# A nanobody against ribosomal protein uS8

The target was bacterial uS8, an RNA-binding protein of the small ribosomal subunit, and the binder was a nanobody. All structures and binding outcomes here were computed by a predictive model, not measured.

Target sequence: MVTDPIGDMLIQIKNAYLARKKTVILPHSKMKEYLAKILKAEGYLSDIHVNGEDPKHDLELHLVYNNSEPALTDLKRKSKPGLRVYVGAGSIPMVVGGMGVAILSTSKGIMTGREAKKLKIGGELLCEVW

Starting nanobody: QWQLVESGGGLVQAGGSLRLSCTASGFTLSGNDVGWYRQTAGNEREWVAFIDEDDEPYYADSVKGRFTISRDNAKNTVYLQMNSLKPEDTAVYYCATRALINGVRGTYWGQGTPVTVSS

Structure prediction before any mutation:
Amino acid sequence: MVTDPIGDMLIQIKNAYLARKKTVILPHSKMKEYLAKILKAEGYLSDIHVNGEDPKHDLELHLVYNNSEPALTDLKRKSKPGLRVYVGAGSIPMVVGGMGVAILSTSKGIMTGREAKKLKIGGELLCEVW
Amino acid sequence: QWQLVESGGGLVQAGGSLRLSCTASGFTLSGNDVGWYRQTAGNEREWVAFIDEDDEPYYADSVKGRFTISRDNAKNTVYLQMNSLKPEDTAVYYCATRALINGVRGTYWGQGTPVTVSS
């Protein structure tokens, strides 16, 4: 039983990068797919595929390597089911001196910390990626 | 083909100053986040200073008041003015940017410029 599916997804991505894998296959959910799309837009995934048939779908994620170097260095799960973390627009963290990405769940959807700051909204701090 | 090149490093006595330059070619730095980082042998790369897309500067506590980051869009260059240098500032200094280059968004690093501060 997975009590933190987002945390599980993030750890599987991190482990796949450490193992120098080309892909990661996860059980699909809409939340995981949306988070993966943000990771792709930010350069941490090259492609996303939803595979399989009802009732089982898999989310296939393709990893990014630049000159044999992983695009992802590390990540931190912030808000968890047992301990939620919320930040205001002015308190959104600067990840790795600005070279990483904070990802928030806001009233306007899941987005990067930079986008949330531009919209002047806060939200639940889901994770930090770099 | 793109490049991000640091320059201005060298040997300086404690209390002295250096100005580092980070110059891009093949893409523009204006409108992009740019940061300075430093690394000593056997240690993780440490953030030093950052200038965001709106030209707002940020500094690590260890350099506040001594270092100033600035941008010159006409020269496609970001500077790090380092004053009151200490031996602890000795490191290889790297610049980096998050940018969209040839359709690929990511973090792009320079090769580094060494700085040595002698006592």

Numbering runs sequentially along each chain and follows no antibody scheme. The target's site centred on a loop bearing Met94, Val96, Gly97, Gly98 and Met99, which offered greasy side chains and exposed backbone. Nearby helices supplied acidic Glu42 and basic Arg114, Lys117 and Lys118. The nanobody met this surface with its framework and its three binding loops, CDR1 to CDR3. Each candidate was made from the running best, initially the starting design.

## Candidate 1

With tryptophan in place of Asp33 and asparagine in place of Arg98, predicted binding was far weaker. Asp33 in CDR1 had formed a salt bridge with target Arg114, while Arg98 in CDR3 had held target Glu42 by both side chain and backbone and rested against Met99. The mutant could not be placed reliably, plausibly because two charge pairs vanished together.

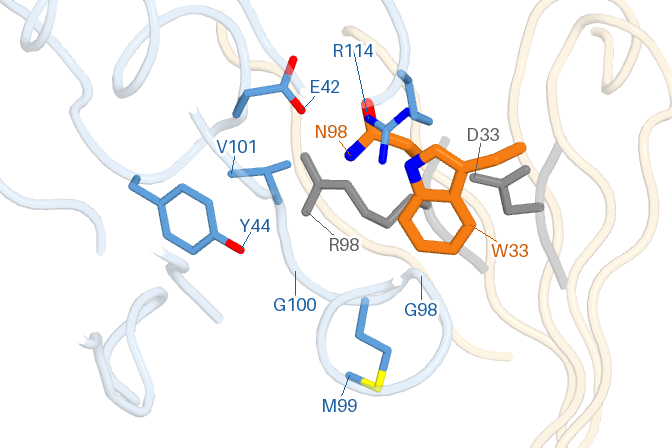
Tryptophan in place of Asp33 and asparagine in place of Arg98 near target Glu42, Met99 and Arg114, with old side chains gray, new ones orange and target residues blue. Throughout, dashed lines are the polar contacts of just the one model drawn; the text counts only contacts that most of the models share.

## Candidate 2

Predicted affinity with glutamine in place of Glu53 was essentially unchanged. This CDR2 glutamate had paired with target Arg114 and Lys118, whereas glutamine made a hydrogen bond to Lys118. A neutral polar group apparently sufficed, but the mutation was not kept.

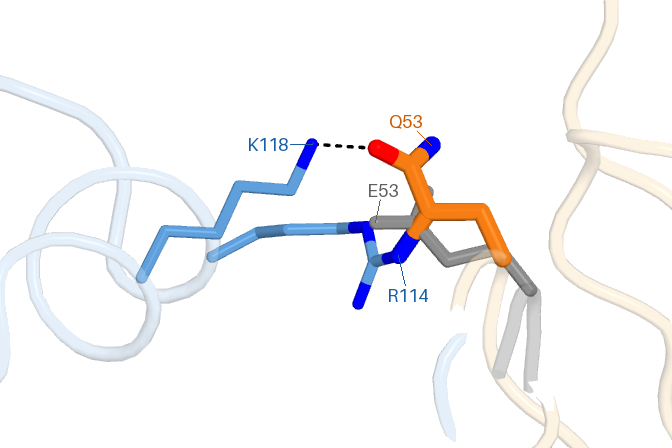
Glutamine in place of Glu53, beside target Arg114 and Lys118.

## Candidate 3

Leucine in place of Asp33 and glycine in place of Arg105 made the modelled binder less sticky. The original residues, in CDR1 and CDR3, had formed salt bridges with target Arg114 and Glu42, respectively. Neither replacement carried a charge, and no dependable binding arrangement emerged. The cost could not be divided between them.

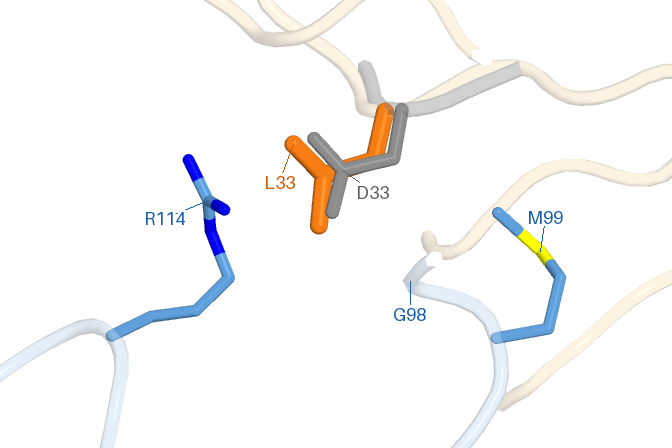
Leucine in place of Asp33, with target Gly98, Met99 and Arg114.

## Candidate 4

With tryptophan in place of Asp33 as the only mutation, the hold on the target was expected to weaken. Target Arg114 lost an acidic partner, and the binder's position became uncertain. The drop was smaller than in candidate 1, suggesting that replacing the binder's Arg98 had done additional harm there.

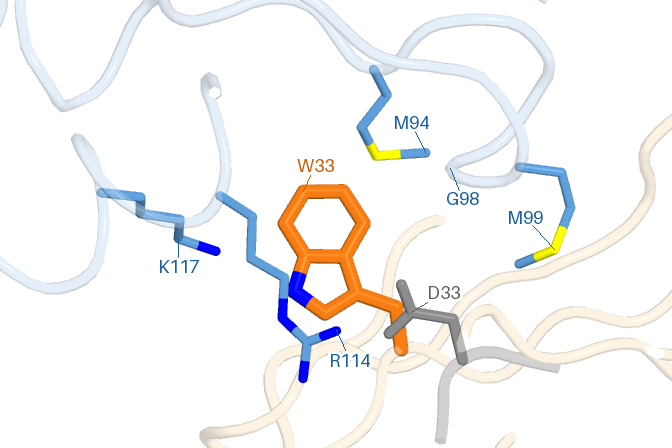
Tryptophan in place of Asp33, near target Met94, Met99, Arg114 and Lys117.

## Candidate 5

Carrying aspartate in place of Tyr58 and valine in place of Thr107, the nanobody was predicted to bind much like the running best. In CDR2, Asp58 still touched target Met94 and added a salt bridge to Lys117. In CDR3, Val107 stayed against target Met99 but lost threonine's hydrogen bond to its backbone, while the binder's Arg98 gained one. Gains and losses may have cancelled, and neither mutation was kept.

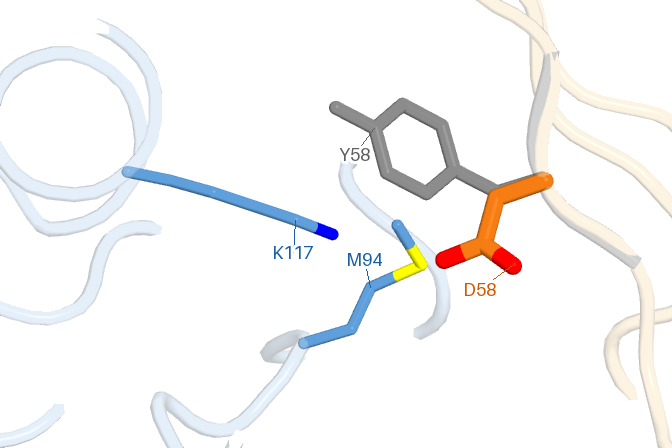
Aspartate in place of Tyr58 beside target Met94 and Lys117, with the old binder overlaid on the new pose.

## Candidate 6

Tyrosine in place of Thr97 severely compromised predicted affinity. This CDR3 threonine had only grazed target Met99, and the mutant gave no trustworthy complex, so direct contacts did not explain the loss. The large ring may have disturbed the loop carrying neighbouring Arg98.

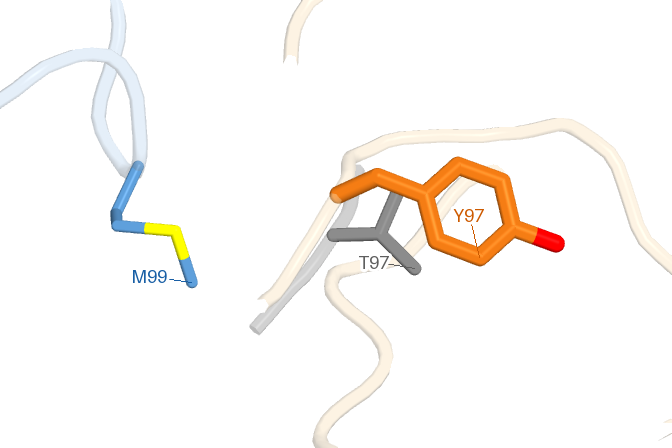
Tyrosine in place of Thr97, near target Met99.

## Candidate 7

Computed binding with leucine in place of Arg105 was far weaker. The arginine had lain against target Glu42 and paired with its charge. Leucine could offer only hydrocarbon, and no reliable pose was found. Candidate 3 had also lost this salt bridge yet suffered less, so charge was probably only part of the explanation.

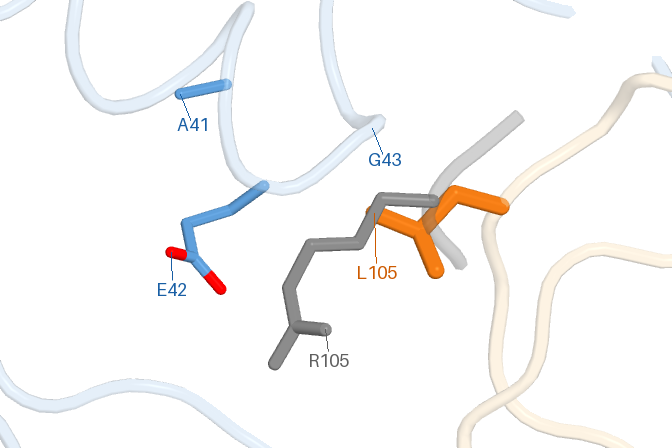
Leucine in place of Arg105, beside target Ala41, Glu42 and Gly43.

## Candidate 8

Predicted affinity with leucine in place of Phe50 was greatly improved. The CDR2 phenylalanine had touched target Met94, Gly97, Gly98 and Met99, whereas leucine touched only Met94 and Gly98. More contacts need not mean a better fit: the rigid ring may have crowded a loop that accommodated leucine easily. This candidate became the running best.

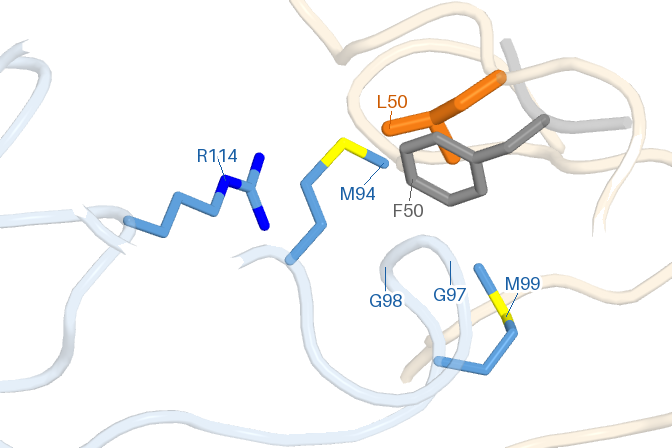
Leucine in place of Phe50, with target Met94, Gly97, Gly98 and Met99.

## Candidate 9

Glycine in place of Leu50 left the modelled binder far less sticky. Packing against target Met94 and Gly98 disappeared. Elsewhere, binder Asp52 gained a salt bridge to target Lys117, while binder Arg105 lost its bridge to target Glu42. Removing the side chain probably left a hollow in the interface, and leucine stayed.

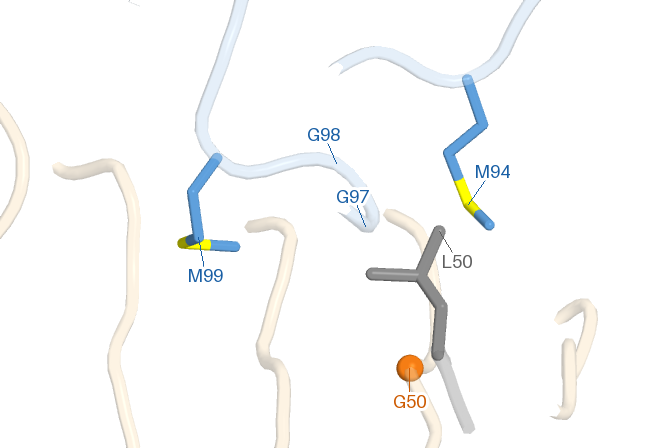
Glycine in place of Leu50, with target Met94, Gly97, Gly98 and Met99.

## Candidate 10

With alanine in place of Thr107, the grip on the target was expected to strengthen. Alanine still rested against target Met99, and the hydrogen bond to that residue's backbone passed from the binder's Thr107 to its Arg98. The same exchange had accompanied valine in candidate 5 without a net gain, so alanine's smaller size may have mattered, although those candidates also differed elsewhere. Ala107 was carried forward.

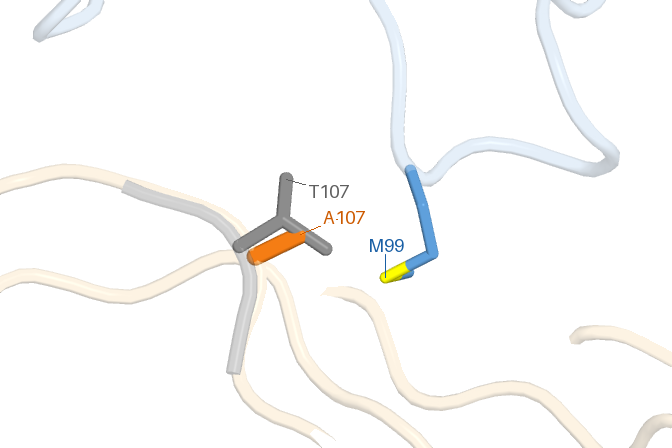
Alanine in place of Thr107, beside target Met99.

## Candidate 11

Carrying asparagine in place of Tyr58, the nanobody was predicted to bind about as well as the running best. By then, the tyrosine touched target Met94 and hydrogen-bonded to Lys117. Asparagine made no lasting contact, and binder Asp52 lost a salt bridge with target Arg114. These interactions seemed dispensable, though Tyr58 was retained.

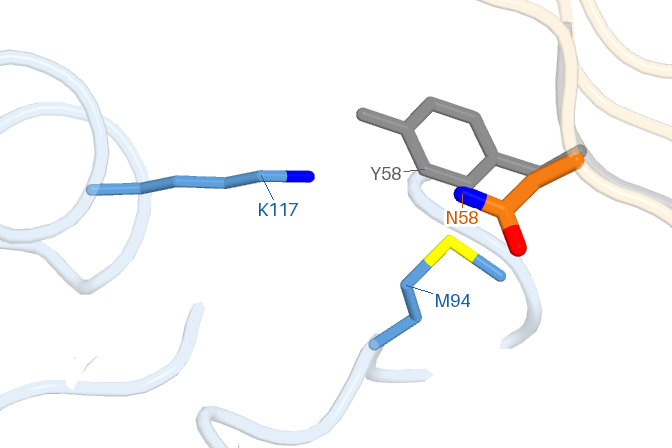
Asparagine in place of Tyr58, near target Met94 and Lys117.

## Candidate 12

Glutamate in place of Asp52 and arginine in place of Val104 improved predicted affinity. In CDR2, Asp52 had leaned on target Arg114 and paired with its charge; glutamate, one carbon longer, did the same and also bridged to Lys117. In CDR3, Val104 had scarcely reached target Asn66, whereas arginine hydrogen-bonded to it. Extra reach may have helped at either position, and both mutations were carried forward.

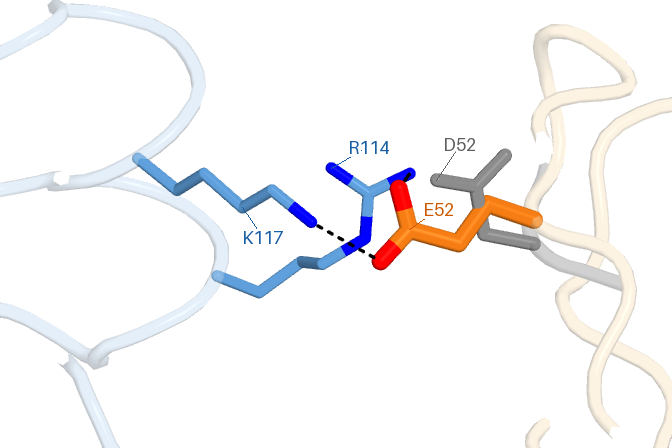
Glutamate in place of Asp52, beside target Arg114 and Lys117.

## Candidate 13

Computed binding with isoleucine in place of Pro57 was about the same. Neither residue at this CDR2 position made persistent contact with the target, which probably explained the indifference. The proline stayed.

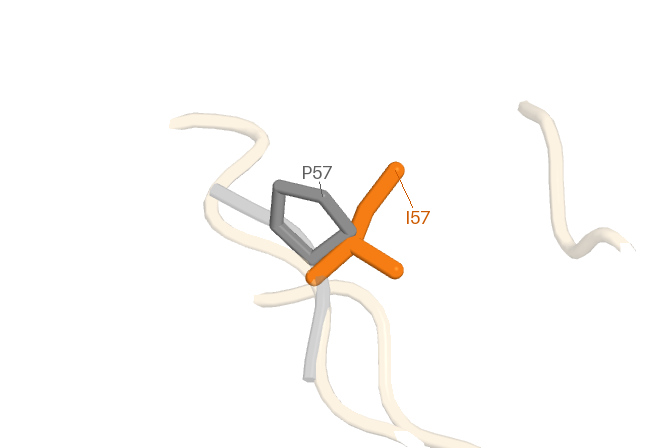
Isoleucine in place of Pro57, with no target residue close enough to draw.

## Candidate 14

Predicted affinity with tyrosine in place of Arg98 was sharply reduced. Tyrosine still hydrogen-bonded to target Glu42 and lay against Met99 and Val101, but lacked the salt bridge to Glu42 and the bond to the Met99 backbone. It also pressed against target Arg114, which lost its salt bridges to binder Glu52 and Glu53. One mutation thus appeared to disrupt both charged parts of the site.

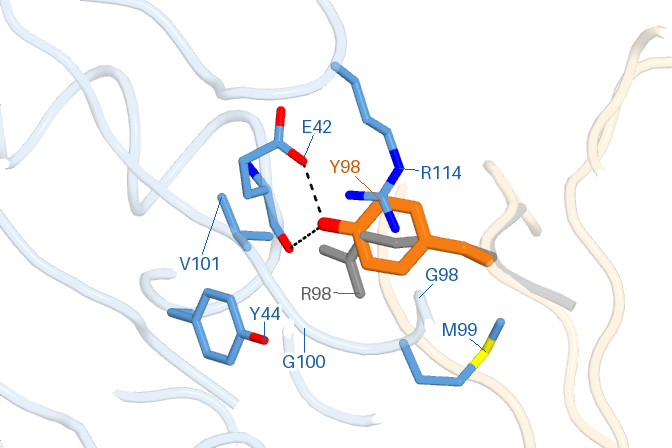
Tyrosine in place of Arg98, among target Glu42, Met99, Val101 and Arg114.

## Candidate 15

Phenylalanine in place of Arg98 rendered the modelled binder far less sticky. No convincing complex emerged, but this side chain could supply neither arginine's charge for target Glu42 nor its hydrogen bonds to the target backbone. Together, the two aromatic replacements suggested that bulk could not substitute for those interactions.

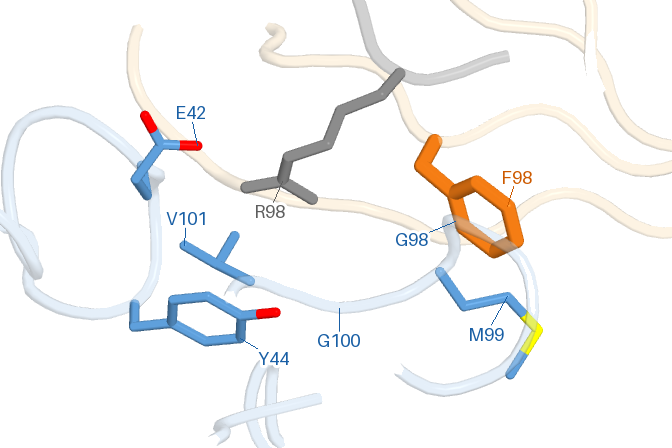
Phenylalanine in place of Arg98, among target Glu42, Tyr44, Met99 and Val101.

## Candidate 16

With valine in place of Leu50 and serine in place of Arg104, attachment to the target was expected to weaken. Valine still touched target Met94, but serine lost the hydrogen bond to target Asn66, and the binder's framework Tyr37 no longer nestled against target Gly97. Either shortened side chain could have been responsible.

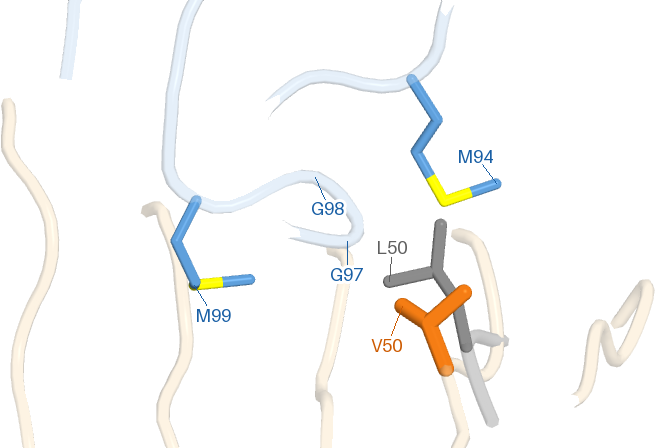
Valine in place of Leu50, with target Met94, Gly97, Gly98 and Met99.

## Candidate 17

Carrying methionine in place of Asp33 and tyrosine in place of Gly106, the nanobody was predicted to bind more weakly than the running best. Methionine traded the salt bridge with target Arg114 for packing against Gly98 and Met99. In CDR3, Gly106 had only brushed target Glu42, while tyrosine met Asn66. Binder Glu52 and Tyr58 also lost their bonds to target Lys117, and Tyr58 left target Met94. The new packing apparently could not repay these losses.

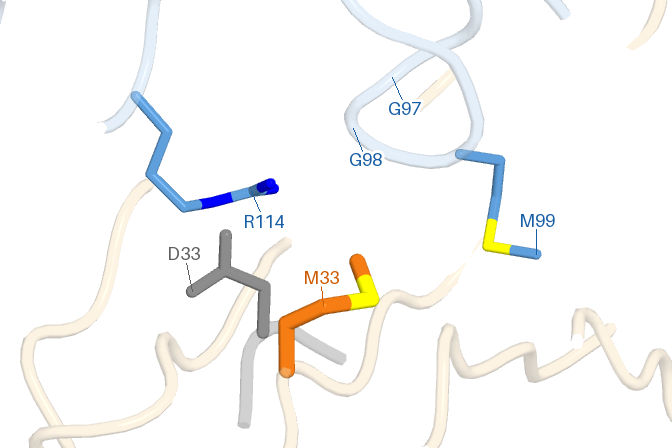
Methionine in place of Asp33, near target Gly98, Met99 and Arg114.

## Candidate 18

Tyrosine in place of Leu50 compromised predicted affinity. In the running best, leucine touched only target Met94, while the ring also reached Gly97 and Gly98. Binder Arg98 gained a hydrogen bond to target Tyr44, but binder Tyr58 lost contact with target Met94. As with phenylalanine, an aromatic ring touched more and fared worse, consistent with crowding.

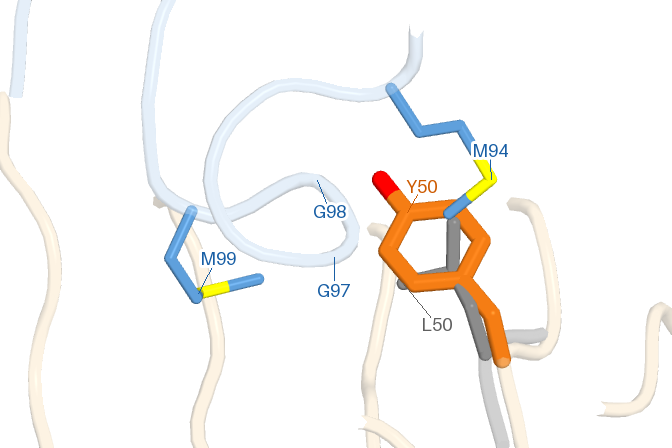
Tyrosine in place of Leu50, with target Met94, Gly97, Gly98 and Met99.

## The overall best

Candidate 12 was the best design, with far stronger predicted binding than the start and a confidently modelled interface. It carried leucine in place of Phe50, glutamate in place of Asp52, arginine in place of Val104 and alanine in place of Thr107.

Final nanobody: QWQLVESGGGLVQAGGSLRLSCTASGFTLSGNDVGWYRQTAGNEREWVALIEEDDEPYYADSVKGRFTISRDNAKNTVYLQMNSLKPEDTAVYYCATRALINGRRGAYWGQGTPVTVSS

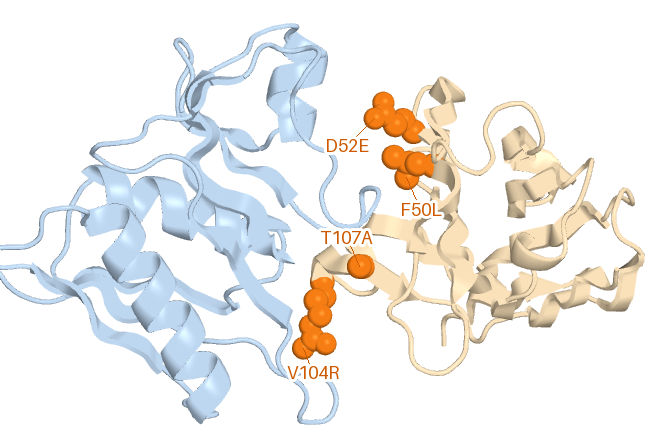
The whole final complex, with the target pale blue, the binder pale orange and the side chains that differ from the start as orange spheres.

## What this target wants from a binder

The predictions favored closely fitting nonpolar side chains over the target's methionine-bearing loop: leucine at binder position 50 against Met94, and alanine at 107 against Met99. The binder's Tyr37, Trp47, Ala96 and Trp109 also covered this loop, but were never varied.

Around that patch, they favored complementary charges. Binder Arg98 and Arg105 held target Glu42, while binder Asp33 and Glu52 faced target Arg114, with Glu52 also reaching Lys117. The long polar side chain of binder Arg104 reached target Asn66, though its benefit was never separated from that of Glu52. Binder positions 53, 57 and 58 tolerated the replacements tried.

The predictions argued against uncharged residues at binder positions 33, 98 and 105, a bulky tyrosine at 97, and either glycine or an aromatic ring at 50.